How does a small protein grip a surface that is oily in one place and charged in the next? That was the problem posed by our target, a DUF1934 domain-containing protein from Bacillaceae, whose strands and loops placed hydrophobic side chains beside acidic ones.

The target sequence was: MDGNSKQVAVELKTAIDDNGQMEYNTIRQTGRFFQTDTMDVLTYKEKAEDESPIKNMVTIHKDKVTVKRTGLVSMNQQFRDRQTTENVFQHPYGNIHMETFTKAINYQPLSGEQNGFLRIDYNVKLNGADERKHQLTLTIRHKEDA

The starting minibinder, 90 residues long, was: MSKEEEYKENLKNALKEIIREVYRLKMKSGEVRFYEADFVIGGKIIKQRFRYRLTIDDGTLIVYVKVLDKDGESLFRFPIFDPKDSEEYQ

Backbone model:
């Protein structure tokens, strides 16, 4: 419920190992975090230069993590430890078939005394091309308001 | 047309131009370039900057595109594939 959600600072770091050539990306935004009996949920908006956001929802279950991006792009990527999952990434120019093999998921939920932390190590094939190693590191911090 | 739909249309055109530049310049795998486009959103012109990098993997083209804010920081990033057969590139 929205009344149980908390405003948080979000930092998403991604790394792609393209045969030794590393590609890094970092996004920092304000988001909302809440917990249910079965999952933890983080939402935040990516922002283009105008007011047309990409909405992100990260859902963390006991046995899986999902990353959903909607708006200017559309993606619903599922991570299940030591399994291959598939999704379609839609962007304005076309679609990309994604195959994700999840090597490891490490999660520390946000609590009163600790930052939240999600690390996922995985491989991705895009449209059947060779696998690339990916790292996702998501940090969820308490937002200190005056 | 909503501002979101306008942005998507402008983005689609910009991505098409990025792909054309990859072919025109005969970019090599690993090469990084920048692109700037004027987006028309709600009757205003907004300059949208991009960083893109070509990866060639067994004849498959992957273009990693990063959309930048006015300070050069990443707003979001995604891969695109050329819908044409990548064999034409080589």
């Amino acid at each position: 419920m929205d009344g149980n959600s908390k405003q948080v600072a979000v930092e998403l770091k991604t790394a792609i190992d393209d045969n030794g050539q590393m590609e890094y990306n970092t996004i920092r935004q304000t988001g909302r975090f809440f917990q249910t009996d079965t999952m933890d949920v983080l939402t935040y908006k990516e922002k283009a230069e105008d007011e047309s956001p990409i909405k992100n929802m990260v859902t963390i279950h006991k046995d899986k993590v999902t990353v959903k991006r909607t708006g200017l792009v559309s993606m619903n990527q599922q991570f299940r430890d030591r399994q291959t999952t598939e999704n379609v990434f839609q962007h304005p120019y076309g679609n990309i078939h994604m195959e994700t093999f999840t090597k490891a998921i490490n999660y520390q939920p946000l609590s009163g005394e600790q930052n939240g932390f999600l690390r996922i190590d995985y491989n991705v094939k895009l449209n059947g091309a060779d696998e690339r190693k990916h790292q996702l590191t998501l940090t969820i911090r308490h937002k200190e308001d005056a | 047309m909503s501002k979101e739909e306008e942005y998507k249309e402008n983005l689609k055109n910009a991505l098409k131009e990025i792909i054309r530049e990859v072919y025109r310049l005969k970019m090599k795998s690993g090469e990084v370039r920048f692109y700037e486009a004027d987006f028309v959103i709600g009757g205003k012109i907004i300059k949208q900057r991009f960083r893109y990098r070509l990866t060639i993997d067994d004849g498959t083209l992957i273009v990693y595109v990063k959309v930048l804010d006015k300070d050069g920081e990443s707003l979001f990033r995604f891969p695109i594939f050329d819908p044409k057969d990548s064999e034409e590139y080589q």

Every structure and outcome here was computed, and none was measured experimentally.

In the starting model, the binder's first helix lay against target L72, P92 and Y93. Its second strand faced target D18, E23 and R132, and its fourth ran across hydrophobic target residues, including F89, I96 and L126. Each candidate added binder mutations to the baseline, meaning the best design so far, initially this one.

K12->W + L15->D + K66->L was predicted to be strongly detrimental to binding relative to the baseline. Binder K12 and L15 had rested on target P92 and Y93, while binder K66 hydrogen-bonded to the backbone of target Y24. The candidate could not be placed reliably. Leucine's side chain offers no hydrogen bond, and aspartate probably suited the aromatic surface poorly.

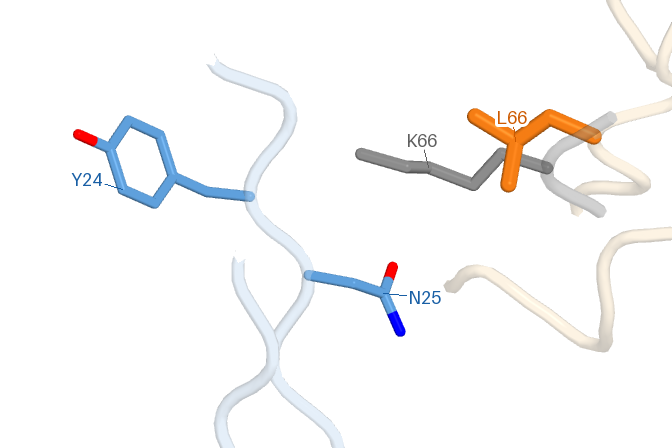
K66->L near target Y24 and N25, overlaid on the earlier pose, with the old side chain gray, the new one orange and target residues blue. These views use one predicted model apiece and draw its polar contacts as dashes; the text goes by what most predictions agree on, which may be fewer bonds.

The T55->S + F76->Y + F81->V candidate was expected to associate far less readily than the baseline. No dependable pose emerged. Binder T55 had hydrogen-bonded to target D18, binder F76 had nestled among target A48, I54 and L72, and binder F81 had met target L126 and N127. Burying a new hydroxyl while trimming other side chains may have spoiled the fit.

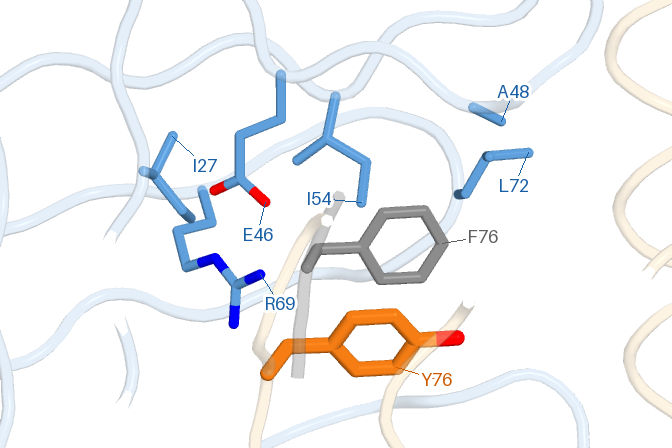
F76->Y overlaid on the earlier pose, near target A48, I54 and L72.

For D58->K + T60->L + D82->A, computed affinity improved over the baseline. Binder loop residue D58 had lacked a steady partner, whereas lysine formed a salt bridge with target D130. Leucine kept threonine's contact with target A129, and alanine gave up a glancing touch on target Y93. Charge pairing was a plausible explanation, though no mutation was tested alone. This candidate became the baseline.

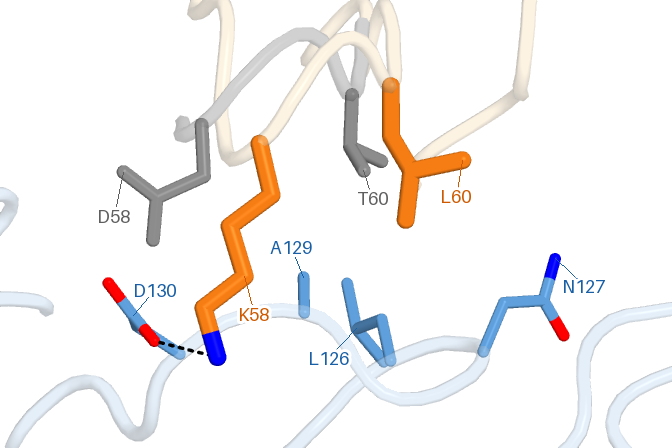
T60->L and D58->K beside target A129 and D130.

Consider S74->H + I80->L + F81->M. Predicted affinity fell far below the baseline, with no convincing bound arrangement. Binder S74 had hydrogen-bonded to target N25. On the fourth strand, binder I80 had touched target H91 and Y93, and binder F81 had covered target I96, L126 and N127. Those strand positions stayed hydrophobic, so altered shape or the bulkier loop residue may have mattered.

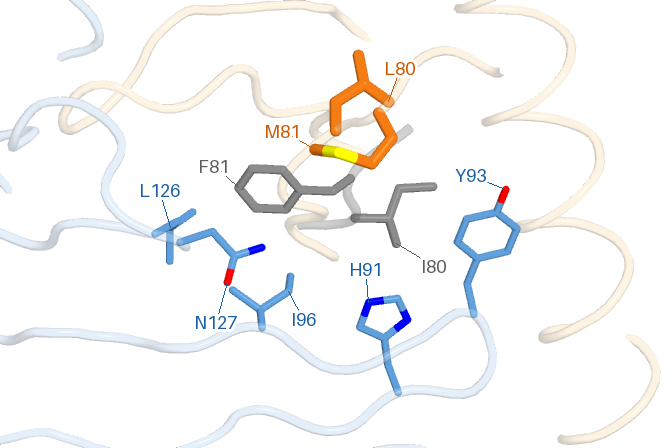
F81->M and I80->L overlaid on the earlier pose, near target H91, Y93, I96 and L126.

R53->W + Y64->F + L75->A was modelled as very harmful to binding compared with the baseline. Binder R53 had formed salt bridges with target D18 and E23, binder Y64 had only grazed the target, and binder L75 had leaned on target A48. The new pose was uncertain, but tryptophan could not have supplied the charge that complemented those acids.

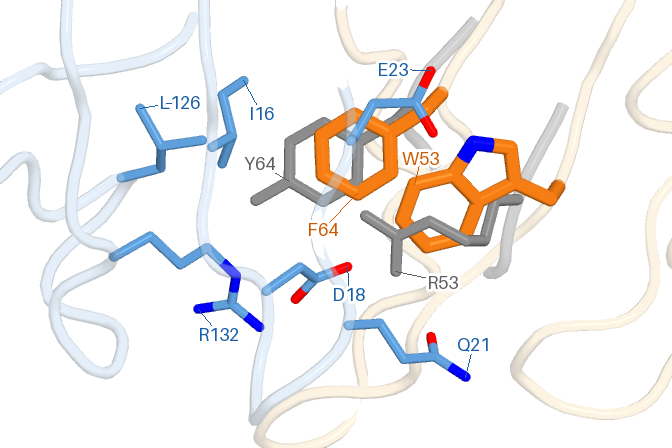
R53->W and Y64->F near target I16, D18, Q21 and E23.

With I46->K + D57->Y + Y64->V, the binder was predicted to engage much less readily than the baseline. Binder I46 and Y64 had made marginal contacts, but binder D57 had paired with target R132 and hydrogen-bonded to the backbone of target D130. Losing that carboxylate might explain why no credible complex appeared.

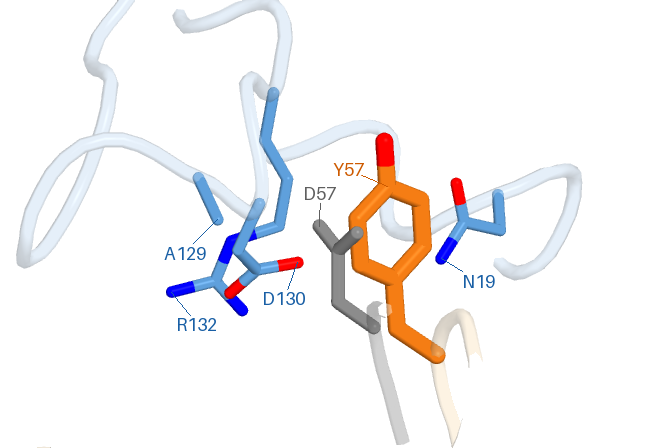
D57->Y beside target A129, D130 and R132.

In silico, the affinity of K8->N + R51->K + I80->L declined relative to the baseline. Binder K8 had touched target L72 and hydrogen-bonded to the backbone of target G71; asparagine met target P53 instead. Binder K51 lost arginine's salt bridge to target E23, and binder L80 kept target H91 but lost Y93. Preserving charge or hydrophobicity apparently did not guarantee the same reach.

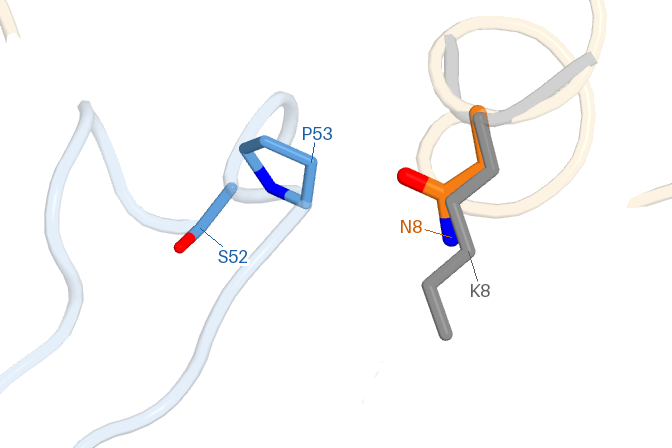
K8->N near target S52 and P53, with the old binder overlaid on the new pose.

Take I19->M + K58->V + Y64->G. Modelled affinity dropped sharply from the baseline. Methionine still lay on target Y93, but valine surrendered the salt bridge to target D130, and glycine erased tyrosine's light contacts. Binder D57 also lost its hydrogen bond to the target backbone. Glycine's flexibility may additionally have loosened the binder's third strand.

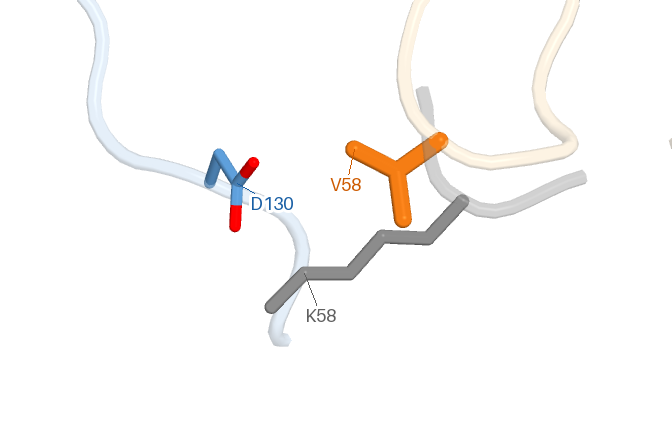
K58->V beside target D130.

E4->D + I41->P + F81->I was predicted to be highly beneficial for binding relative to the baseline. Isoleucine retained phenylalanine's contacts with target I96, L126 and N127. Binder D4 sat near the like charge of target E51, and the loop proline gave up a faint contact with target D50. Elsewhere, binder Y64 settled against target I16 and E23, and binder L75 against target K47, while other contacts lapsed, including binder L60's with target A129.

Isoleucine suits strands and proline can stiffen loops, but the contacts alone did not explain so large a gain. These mutations were carried forward in the new baseline.

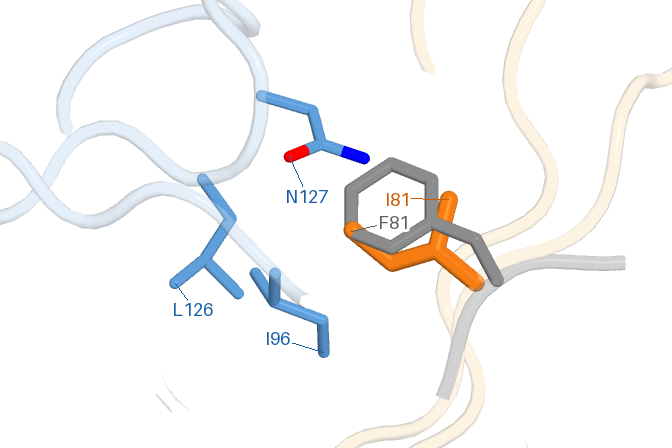
F81->I among target I96, L126 and N127.

The K16->R + D57->P + K58->N candidate was expected to associate far less readily than this baseline, and its placement was unresolved. Binder K16 had rested on target Y93, while binder D57 and K58 had paired with target R132 and D130, respectively. Neutral replacements presumably forfeited those salt bridges, and proline may have distorted the strand.

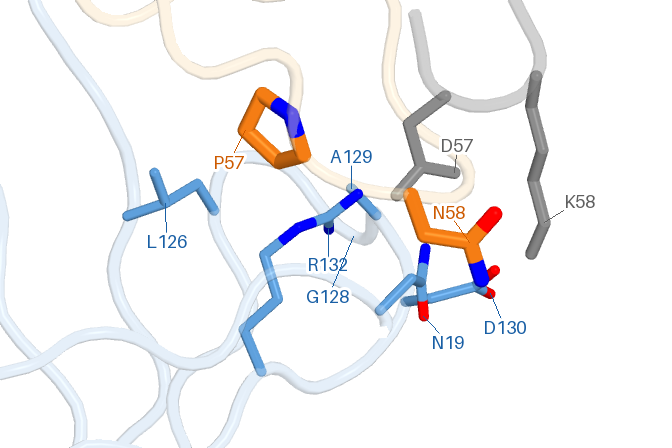
K58->N and D57->P overlaid on the earlier pose, near target D130 and R132.

For L60->S + P79->Q + Y89->Q, computed affinity declined steeply from the baseline, leaving no trustworthy pose. Binder L60 had touched target N127, while binder Y89 had no regular partner. Binder P79 had fitted among target F89, I96 and L126, its backbone hydrogen-bonded to target H91. Polar glutamine seemed a poor match for that greasy patch.

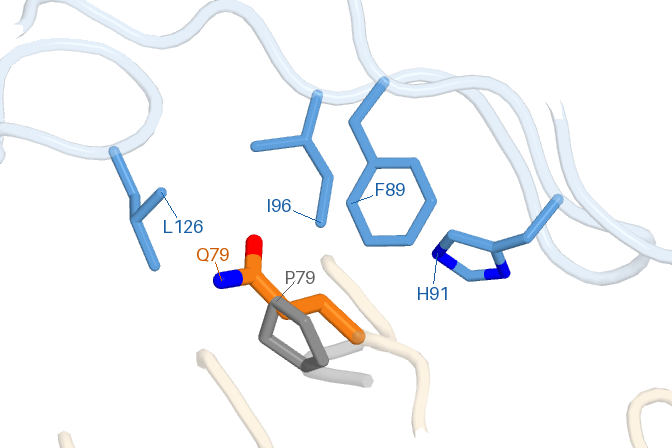
P79->Q overlaid on the earlier pose, among target F89, H91, I96 and L126.

Now consider K12->I + G30->Q + R77->W. Predicted affinity was lower than the baseline's. Isoleucine maintained contact with target P92, and glutamine exchanged a backbone hydrogen bond to target Q21 for a hydrogen bond to target D18. Tryptophan lay against target I16 and N25 but lost arginine's hydrogen bond to target T14. The added bulk perhaps could not repay the polar contacts lost, including binder R53's hydrogen bond to target Q21.

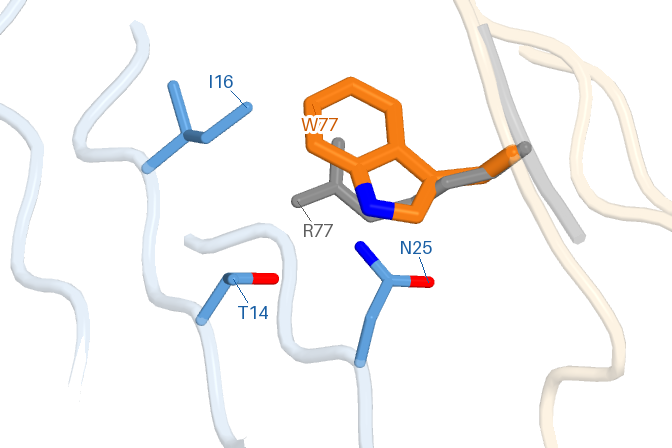
R77->W beside target T14, I16 and N25.

R53->L + R77->L + I80->W was predicted to be severely detrimental to binding compared with the baseline. Binder L53 touched target E23, but the salt bridges to target D18 and E23 vanished. Binder L77 lost the hydrogen bond to target T14, while tryptophan kept isoleucine's partners, target H91 and Y93. Removing the arginines probably left this polar face poorly complemented.

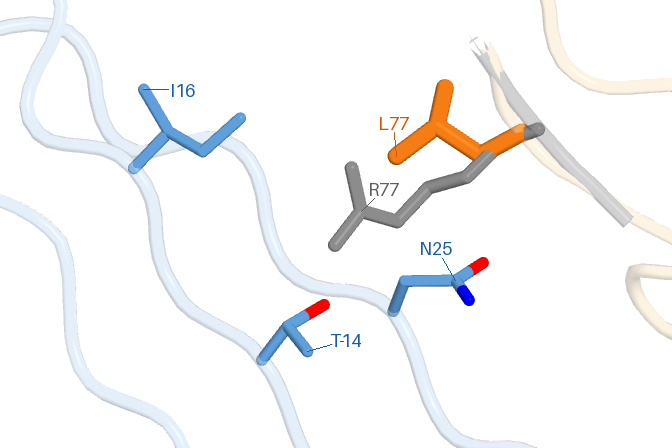
R77->L beside target T14, I16 and N25.

With L60->R + S74->T + P79->I, modelled association was far less favorable than for the baseline. The original binder residues had met target N127, target N25 and the patch around target F89, respectively, and the candidate found no settled position. Isoleucine preserved hydrophobicity, so proline's compact ring may have mattered, although either accompanying mutation could have been responsible.

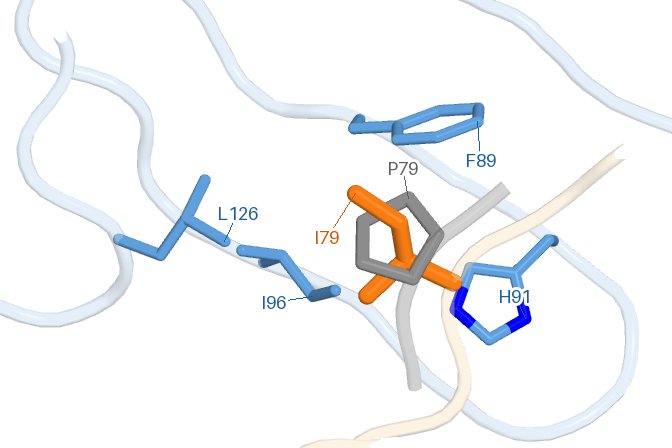
P79->I overlaid on the earlier pose, among target F89, H91, I96 and L126.

In silico, T55->Y + D57->S + K58->H had much weaker affinity than the baseline. Binder T55 had hydrogen-bonded to target D18, near the salt bridges from binder D57 and K58 to target R132 and D130. Without a reliable pose, I could only infer that tyrosine crowded the site, or that serine and mostly neutral histidine failed to replace the charges.

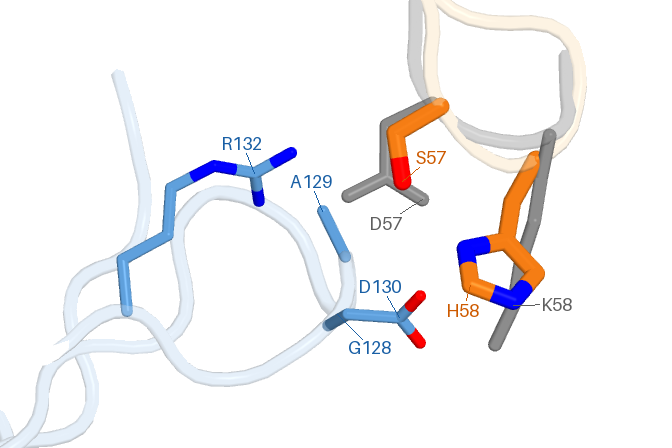
K58->H and D57->S overlaid on the earlier pose, near target D130 and R132.

Take G30->L + I62->W + F76->Y. Expected affinity was greatly reduced from the baseline, and the bound geometry remained unclear. Binder G30's backbone had hydrogen-bonded to target Q21, binder I62 had skimmed target L126, A129 and R132, and binder F76 had pressed against target E46, I54 and L72. Every replacement was larger, which suggested crowding.

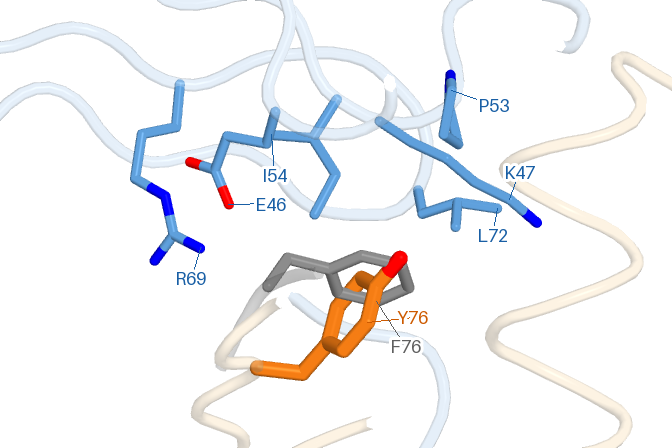
F76->Y overlaid on the earlier pose, near target E46, I54 and L72.

D57->E + R77->N + I80->H was predicted to impair binding relative to the baseline. Glutamate preserved aspartate's contacts, including the salt bridge to target R132, and histidine added a hydrogen bond to target H91. Asparagine kept the backbone hydrogen bond to target R69 but no longer reached target T14. That loss, or greater polarity at binder position 80, may have outweighed the new bond.

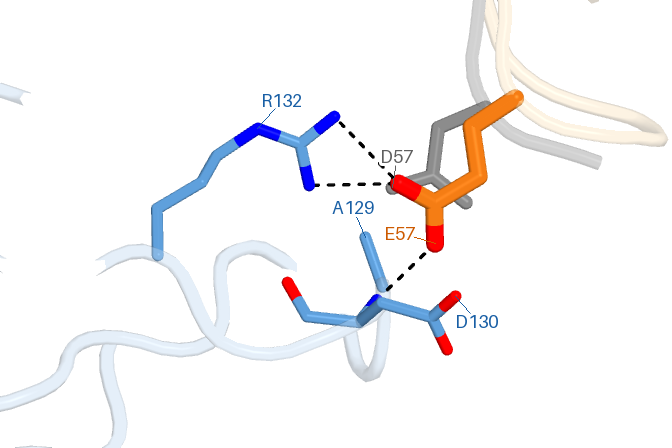
D57->E beside target A129, D130 and R132.

The L60->P + P79->A + I80->N candidate was expected to bind far less readily than the baseline, and yielded no well-defined complex. Binder L60 had contacted target N127, while binder P79 and I80 had covered target F89, H91, Y93, I96 and L126. Alanine and asparagine probably offered too little nonpolar surface, and the new proline may have disrupted the third strand.

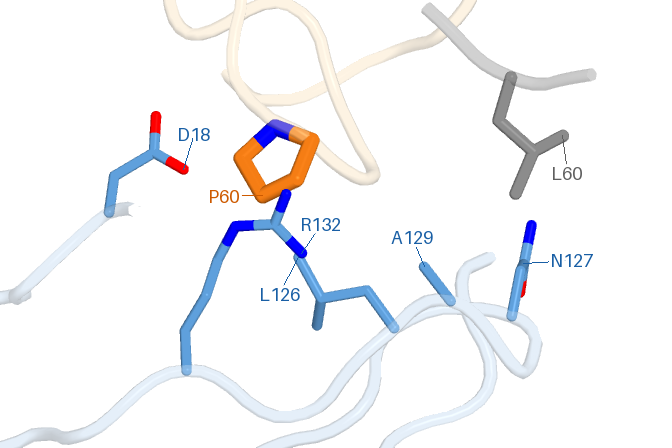
L60->P overlaid on the earlier pose, near target L126, N127 and A129.

For R51->G + D57->N + S74->V, computed affinity fell far below the baseline. Binder R51 and D57 had formed salt bridges with target E23 and R132, and binder S74 had hydrogen-bonded to target N25. No pose was secure, plausibly because the mutations removed both charges along with the hydroxyl.

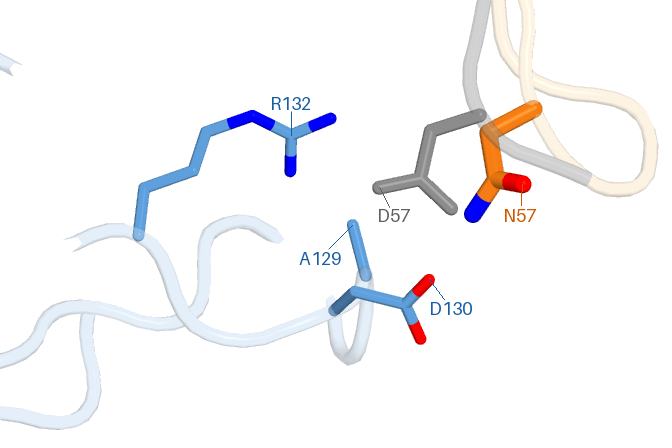
D57->N overlaid on the earlier pose, near target A129, D130 and R132.

The best design overall combined D58->K + T60->L + D82->A with E4->D + I41->P + F81->I. Its predicted binding was far better than the starting design's, and its interface was modelled with confidence.

Its sequence was: MSKDEEYKENLKNALKEIIREVYRLKMKSGEVRFYEADFVPGGKIIKQRFRYRLTIDKGLLIVYVKVLDKDGESLFRFPIIAPKDSEEYQ

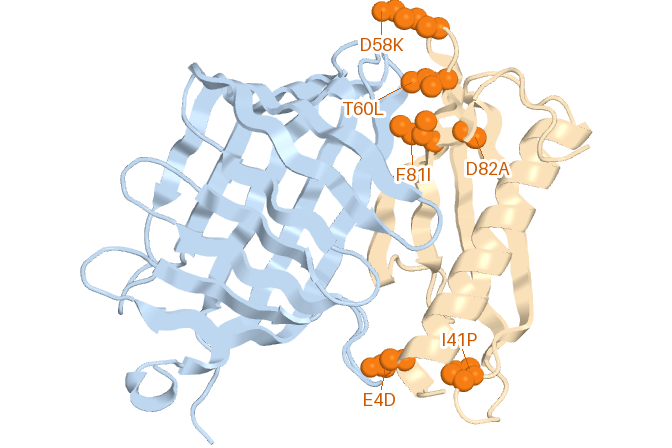
The whole final complex, with the target pale blue, the binder pale orange and side chains that differ from the start as orange spheres.

So what did this target want? Mutations always came in groups, so the lessons for individual positions remained inferences. The predictions favored a closely fitted hydrophobic fourth strand: binder F76 against target I54 and L72, binder F78 and P79 around target F89, binder I80 against target H91 and Y93, and binder I81 against target I96 and L126. Alongside it, the binder's helix supplied nonpolar surface, including L11, L15 and I19, for target P92 and Y93.

Around that core, the predictions favored matched charges and hydrogen bonds. Binder R51 and R53 served the acidic patch of target D18 and E23, an acid at binder 57 faced target R132, and lysine at binder 58 faced target D130. Binder T55, S74 and R77 hydrogen-bonded to target D18, N25 and T14, respectively, while binder Y64 lay over target I16 and E23.

The designs to avoid, by these predictions, were those that neutralized the paired charges, replaced the interface arginines, added a hydroxyl to binder F76, or exchanged binder Y64, S74, P79 or I80. Even conservative replacements appeared in poorly ranked candidates, suggesting that this site needed a suitable length and shape from each side chain as well as suitable chemistry.